# Designing a nanobody against bacterial phosphoribosylpyrophosphate synthetase

Target sequence: MILSQSNTLTEDIAAARVAGFTSDFMYRDGRLLCRTNDRWYQIKDLTLIEYCRHEGMNDPSDSSILFLIETNDSIKGCLTSAYGKDADTDLIDFVMSLEKKEK

Starting nanobody, numbered sequentially along the chain: QLQLVESGGGLVQAGGSLRLSCTASGSVLVGGWFRQGPGKEREFVAYIWFSSGSTYYADSVKGRFTISRDNAKNTLYLQMNSLKSEDTAVYYCAAVPLYGGTDLVWGKGTRVTVSS

In silico complex, binder last:
């Protein structure tokens, strides 16, 4: 496991990057954009590697979730989303529908 | 601007050992090693948290390689034992600075060749 709830979001992003998840993804309308290479990926192109929730520093209801994702062309990257009261439910549902790496 | 300098690469016989070093120009939050073999994509090897010393290893090197660090010298190490021909690669040091965000900084690499 690369990610830990014992880490801050910033610490987990650092760990992910040093583990090779160096790209940044952005969700839009049922697809992910890799902001590093400007390519779009659909559900069939993506695998969910890990995810972890992080609570907000000042207010636990201001939490976020970090996803580690790999593409079928071997791009590894991070996607973050608000979780809790400001959750992006479309994004979260999209990512939770991906093929998952077997434990 | 954090800078990383690797050293310790070379030629070694299969079954042998080699120790790589990577010296950072400043404080490190988390540092690690990657490698790129001939005709292969760069792959993760190991990382270490400089504060706690907690480590993580790729399955392919677990039990053979040991990552460590020296906070006072801003240096991380990779002890490679029981080397195999498939360990032949350019080894890259990478780190996230203690301060200044989460951007990963890369060294220029050091070549390790394992002969049979």
């Amino acid at each position: 496991m690369i990610l830990s709830q014992s880490n801050t979001l910033t610490e987990d992003i650092a760990a992910a990057r040093v583990a090779g998840f160096t790209s940044d993804f952005m969700y839009r309308d049922g697809r992910l954009l890799c902001r590093t290479n400007d390519r779009w990926y659909q559900i069939k192109d993506l695998t969910l590697i890990e995810y972890c929730r992080h609570e907000g520093m000042n207010d636990p209801s201001d939490s976020s979730i970090l996803f580690l994702i790999e593409t079928n062309d071997s791009i590894k990257g991070c996607l973050t989303s608000a979780y809790g009261k400001d959750a992006d439910t479309d994004l979260i549902d999209f990512v939770m529908s991906l093929e998952k790496k077997e434990k | 601007q954090l800078q990383l300098v690797e050293s310790g690469g070379g030629l070694v016989q299969a079954g042998g050992s080699l120790r790589l070093s990577c010296t950072a120009s400043g404080s490190v939050l988390v540092g690690g090693w990657f490698r790129q073999g001939p005709g292969k994509e760069r792959e993760f090897v190991a990382y270490i948290w400089f504060s706690s010393g907690s480590t993580y290893y790729a399955d392919s090197v677990k039990g053979r390689f040991t990552i460590s660090r020296d906070n006072a010298k801003n240096t991380l190490y990779l002890q490679m034992n029981s080397l195999k021909s498939e360990d032949t690669a350019v080894y890259y040091c990478a780190a996230v600075p203690l301060y200044g965000g989460t951007d990963l900084v890369w060294g220029k690499g050091t070549r390790v060749t394992v002969s049979s």

All structures and changes in binding described here come from computation, not experiment.

## CDR3 and the framework face

The first mutant, D103S in the nanobody's CDR3 loop, gives a predicted loss of binding. In the parent, meaning the best design so far, D103 forms a salt bridge with target R17. The mutant cannot be placed reliably on the target, plausibly because neutral serine leaves that arginine without a charged partner.

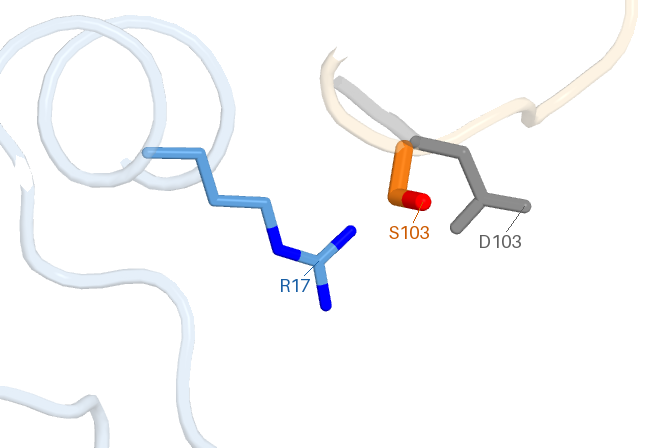
D103S is overlaid on the parent's pose, with the old side chain in gray, the new one in orange and target R17 in blue. In every panel, a dashed line is a polar contact in that particular model; the text counts only contacts that most of the models share.

Combining Y56I with D103Y brings a large predicted loss. The substitutions remove both the ring that rests on target M1 and I2 and the charge that pairs with target R17. No dependable binding mode emerges, and either change could be responsible.

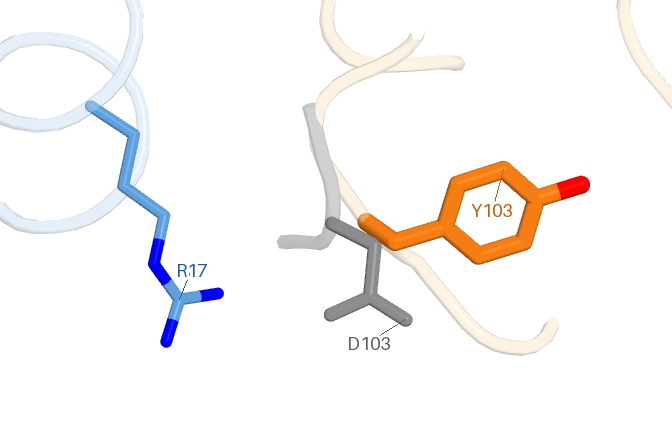
D103Y is shown beside target R17, superimposed on the parent's pose.

For W49N with T102I, the predicted loss is large. Nanobody W49 lies against target E11 and A15, while T102 touches target T10 and I13 and hydrogen-bonds to R17. The mutant's placement is uncertain, but asparagine offers much less surface than tryptophan, and isoleucine lacks threonine's hydroxyl.

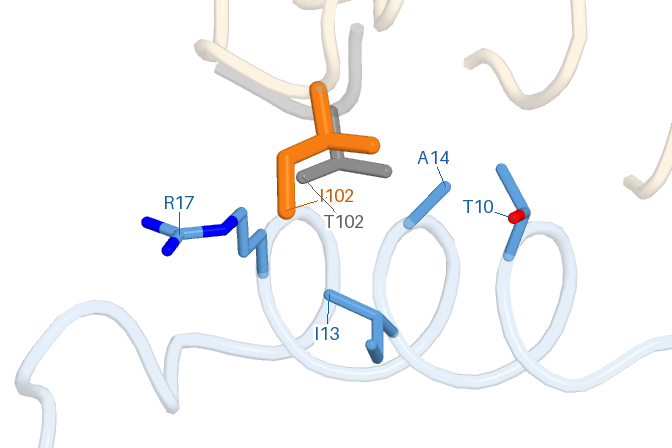
T102I appears with target T10, I13, A14 and R17.

## The CDR1 and CDR3 loops

L29R together with P97A produces a predicted loss. Nanobody L29 only grazes target A14, and P97 has no consistent contact. With little to lose at either site and no reliable model of the new complex, the contacts do not explain the result.

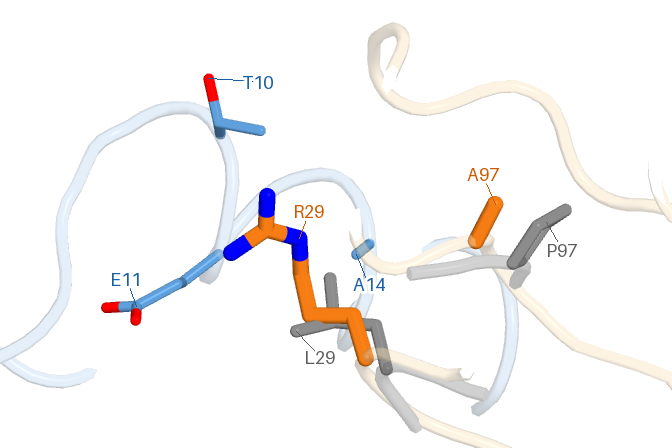
L29R and P97A are drawn with target T10, E11 and A14.

L29M alone yields a large predicted gain. Where leucine only brushes target A14, methionine settles against target E11. Its longer, unbranched side chain probably reaches the helix surface more easily. This mutant becomes the parent.

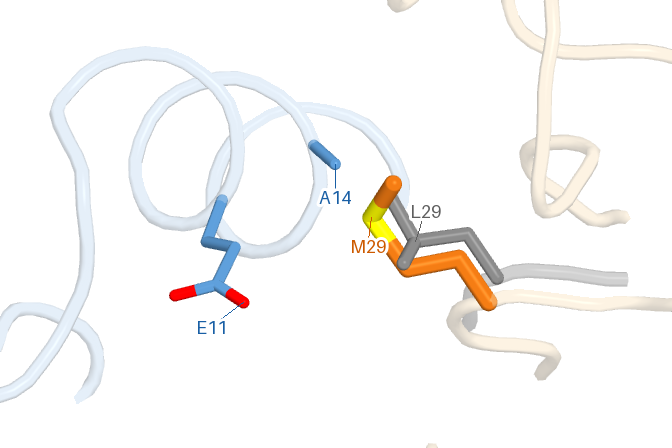
L29M is shown near target E11 and A14.

Pairing M29R with T102D leads to a large predicted loss. The mutant gives up the methionine against target E11 and the threonine that meets target T10, I13 and R17. Both new charges look complementary to nearby target residues, yet no convincing complex forms, suggesting that charge matching alone is not enough.

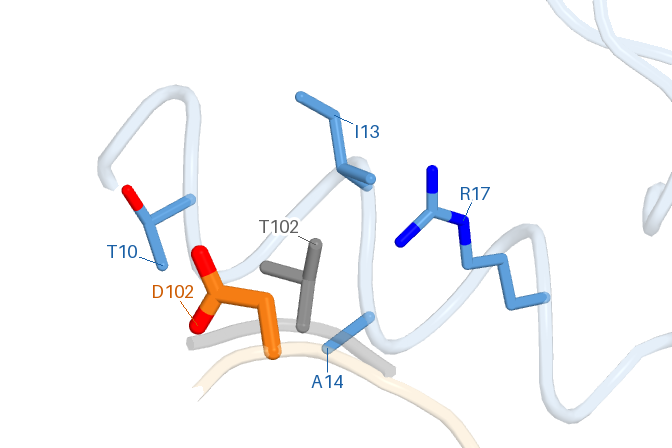
T102D is laid onto the parent's pose among target T10, I13, A14 and R17.

A large predicted loss follows D103S with L104V. Serine again removes the salt bridge to target R17, and valine shortens a side chain that lies across target R17 and V18. The new arrangement is unresolved, but both changes may loosen the hold on this end of the helix.

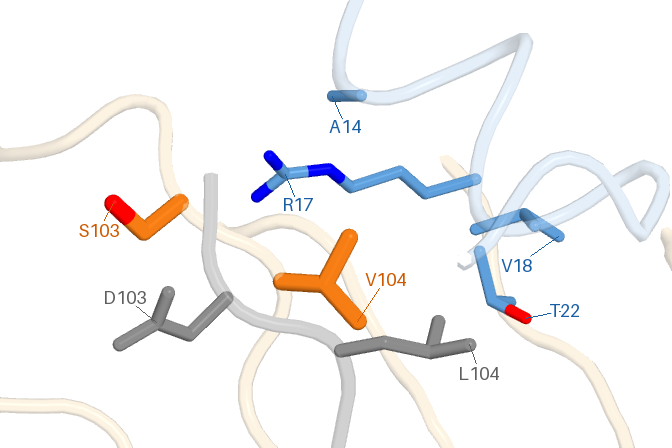
L104V and D103S appear with target A14, R17, V18 and T22.

## The charged residues of the target helix

The triple mutant W49R, T102D and D103L gives a predicted gain and becomes the parent. Tryptophan at 49 simply rests on target E11 and A15. Arginine keeps the packing against target E11, forms salt bridges with E11 and D12, and hydrogen-bonds to the backbone of target I2. Its long, positive side chain suits this acidic patch.

Meanwhile, the salt bridge to target R17 passes from nanobody position 103 to D102, and L103 has no lasting contact. Nanobody M29 gains target T10 and A14, and V30 gains target A15, although F34 loses target A19. No single substitution can take the credit. T102D also belongs to an earlier losing pair, so its accompanying changes evidently matter.

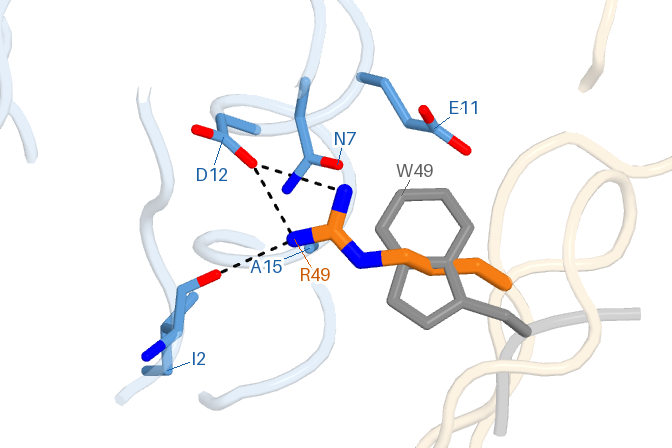
W49R is shown with target I2, N7, E11, D12 and A15.

Making the reversions M29L, R49W and D102T causes a large predicted loss, with no trustworthy placement. The result is the starting nanobody carrying only D103L. It lacks the methionine packing, the salt bridges to target E11 and D12, and an acid at either 102 or 103 for target R17.

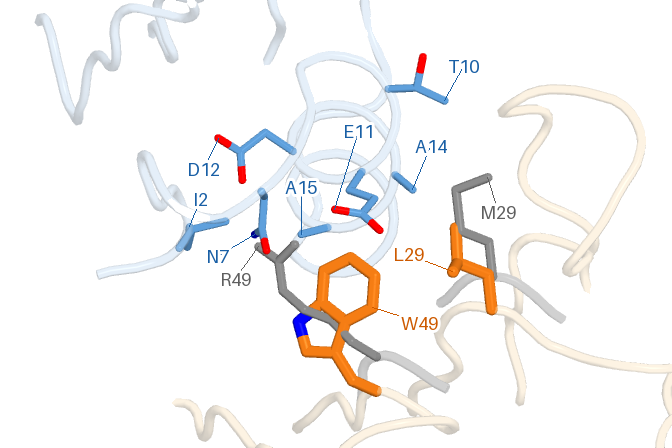
R49W and M29L are drawn with target I2, T10, E11, D12 and A14.

With G32A, D102Y and L104I, the outcome is a large predicted loss. Nanobody Y102 spreads over target T10, I13, A14 and R17 and makes a backbone hydrogen bond to R17, but the salt bridge is gone. Nanobody I104 touches target R17 as well as V18, while position 32 still only skims V18.

Elsewhere, nanobody F34, F44 and Y47 lose contact with target G20, A19 and I2, respectively. The added bulk may shift the nanobody, trading framework contacts for local packing.

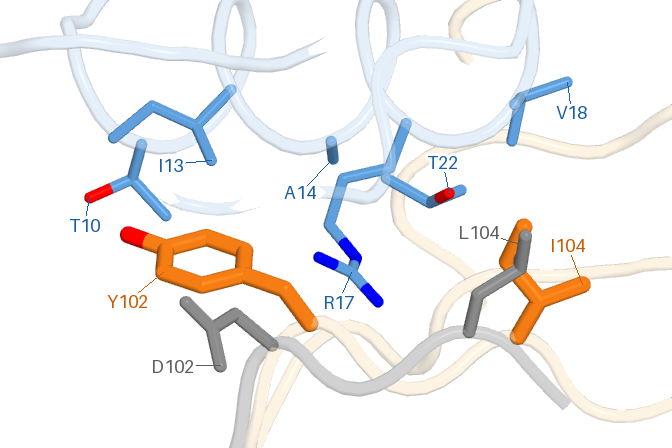
D102Y and L104I appear with target T10, I13, A14, R17 and V18.

## The target's N-terminus and nonpolar patch

Y56L with P97A brings a predicted gain, and both substitutions pass into the new parent. Leucine keeps tyrosine's contact with target I2 but not with M1. Nanobody position 97 still has no steady partner, while D102 gains packing against target I13. Replacing proline may let CDR3 settle differently, but the contacts offer no clear explanation, and neither substitution is tested alone.

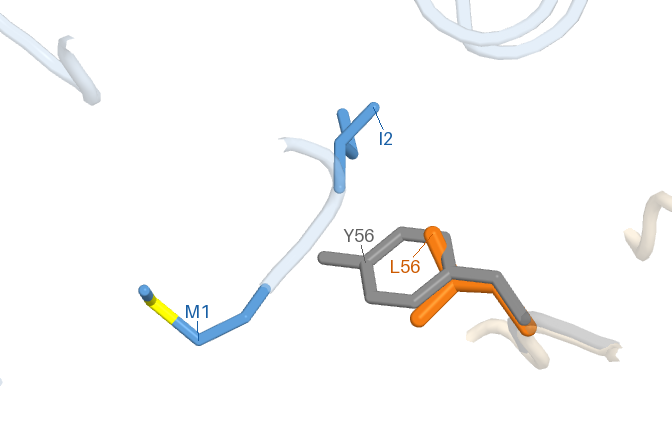
Y56L is shown beside target M1 and I2.

Y47H plus L104T results in a large predicted loss. Nanobody Y47 covers target I2, A15, V18 and A19, and L104 lies against target R17 and V18. The mutant has no well-defined pose. Smaller, more polar side chains are probably a poor match for this mostly hydrophobic surface.

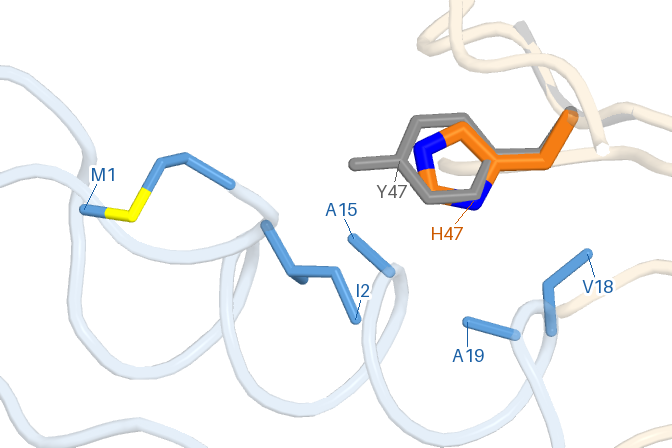
Y47H is overlaid on the parent's pose with target I2, A15, V18 and A19.

## Around target E11 and D12

V30I, R49K and L56Y together give a large predicted loss and an uncertain orientation. Lysine keeps the charge but lacks the branched guanidinium group, which probably helps arginine engage target E11, D12 and the I2 backbone at once. Isoleucine may also crowd target A14, A15 and V18. Tyrosine at 56, beside target I2, is tolerated in earlier parents.

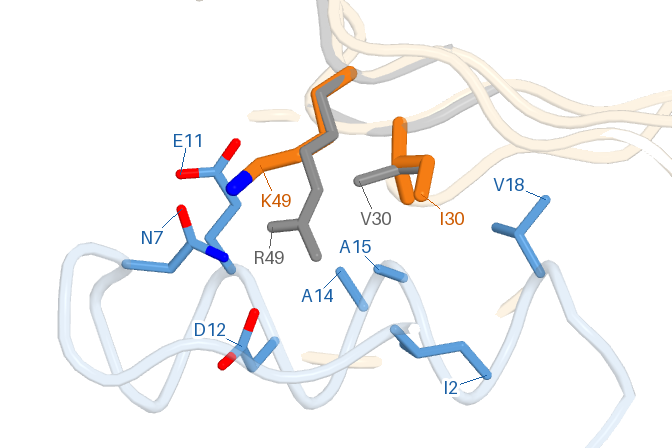
R49K and V30I are superimposed on the parent's pose near target E11, D12, A14, A15 and V18.

The predicted loss is also large for M29E, V30I and R49K. Besides repeating the changes at 30 and 49, this mutant replaces methionine's packing on target T10, E11 and A14 with an acid that E11 could repel. Without a reliable structure, that remains an inference.

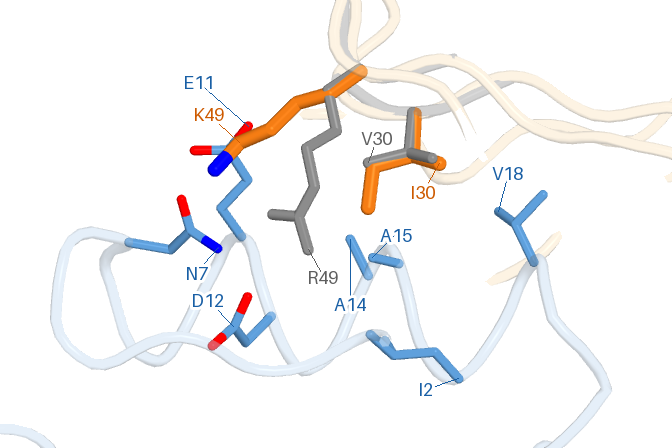
R49K and V30I are laid onto the parent's pose with target I2, E11, D12 and V18.

G32N, R49L and S51K incur a large predicted loss. Leucine cannot form arginine's salt bridges, lysine replaces a serine that hydrogen-bonds to target E11, and asparagine adds bulk near target V18. The mutant finds no settled position, and the three effects cannot be separated.

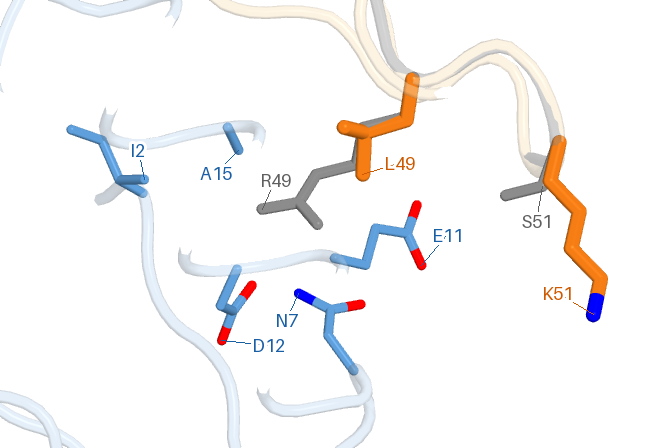
R49L and S51K are overlaid on the parent's pose beside target I2, E11 and D12.

A large predicted loss accompanies M29H with R49L. Both parent side chains press against target E11, so the pair alters two neighbors of the same residue. The new contacts are unclear, but losing the positive charge and the flexible methionine could each contribute.

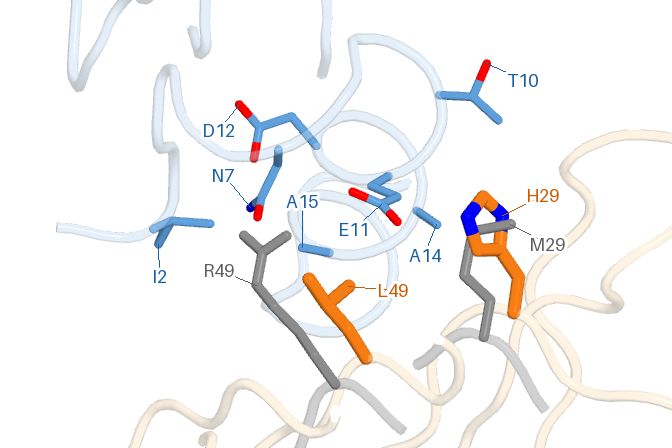
R49L and M29H appear with target I2, T10, E11, D12 and A14.

## Target R17 and the acidic patch

D102E leaves predicted binding essentially unchanged, and the parent is kept. Aspartate touches target I13 and forms a salt bridge with R17, whereas the longer glutamate makes only glancing contact with R17. This suggests that the exact salt bridge is dispensable here, perhaps because a nearby negative charge suffices.

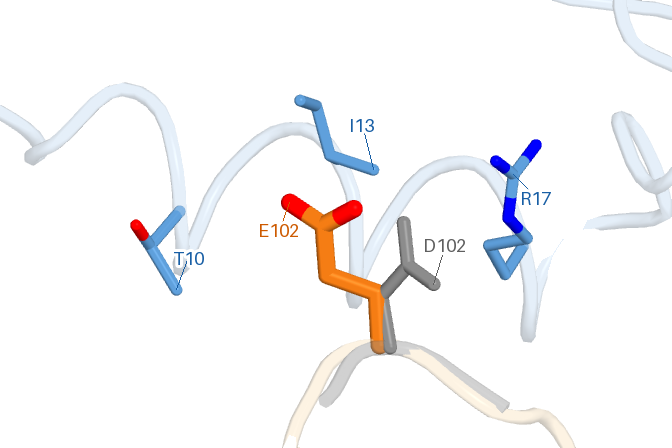
D102E is shown with target T10, I13 and R17.

Combining R49K, L56Y and D102Y produces a large predicted loss. The mutant alters the network around target E11 and D12, restores a ring beside target I2, and removes the acid facing target R17. No clear binding mode emerges. Each substitution appears in an earlier losing mutant, but never alone.

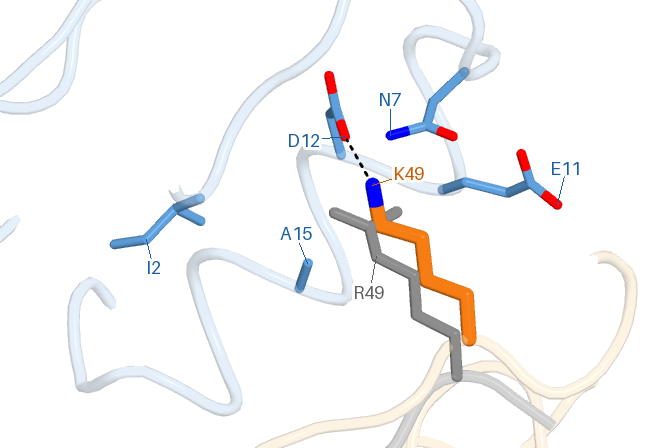
R49K is drawn with target I2, N7, E11, D12 and A15.

For R49S, A94L and D102Y, the result is a large predicted loss, with the complex poorly defined. Serine is probably too short to span target E11 and D12, and tyrosine cannot form a salt bridge with target R17. Nanobody A94 scarcely meets target V18, but there may be no room for leucine.

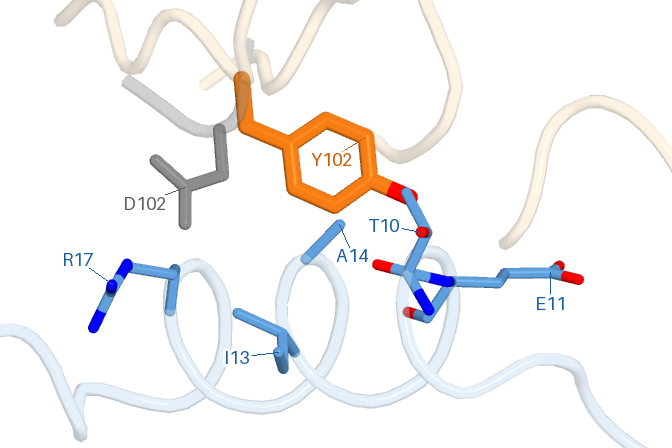
D102Y is superimposed on the parent's pose near target T10, I13, A14 and R17.

## The whole interface

The best design carries L29M, W49R, Y56L, P97A, T102D and D103L. It shows a large predicted gain over the starting nanobody, and its interface is modelled with confidence.

Final sequence: QLQLVESGGGLVQAGGSLRLSCTASGSVMVGGWFRQGPGKEREFVAYIRFSSGSTLYADSVKGRFTISRDNAKNTLYLQMNSLKSEDTAVYYCAAVALYGGDLLVWGKGTRVTVSS

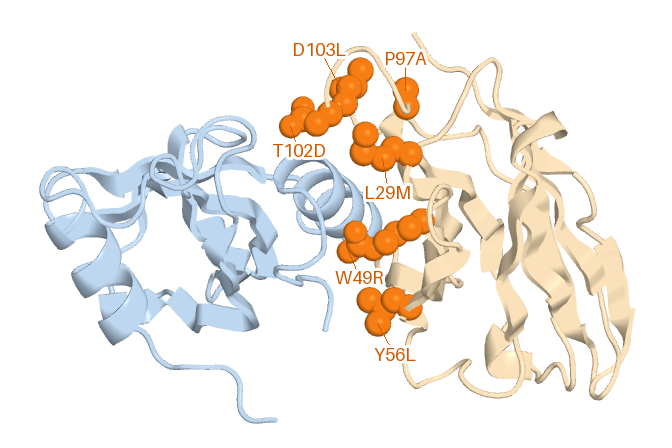
The final complex shows the target in pale blue and the nanobody in pale orange, with side chains that differ from the start as orange spheres.

The predictions favor a binder that covers the nonpolar face of the target helix and complements the charges beside it. Nanobody V30, F34, F44, Y47, V96 and L104 supply hydrophobic and aromatic packing over target A14, A15, V18, A19 and G20, while nanobody L56 meets target I2. Methionine at 29, against target T10, E11 and A14, is the only substitution shown to give a predicted gain by itself.

For target E11 and D12, the favored arrangement is arginine at 49, supported by a hydrogen-bonding serine at 51. For target R17, it is a nearby CDR3 acid. Aspartate and glutamate fare about equally at 102, and with an acid there, 103 need not be charged.

The predictions discourage replacing R49, even with lysine, putting tyrosine at 102, enlarging positions 30, 32 or 94, and placing smaller or more polar residues at 47 and 104. These warnings all come from combined substitutions, so they are firmer for the combinations than for any one position.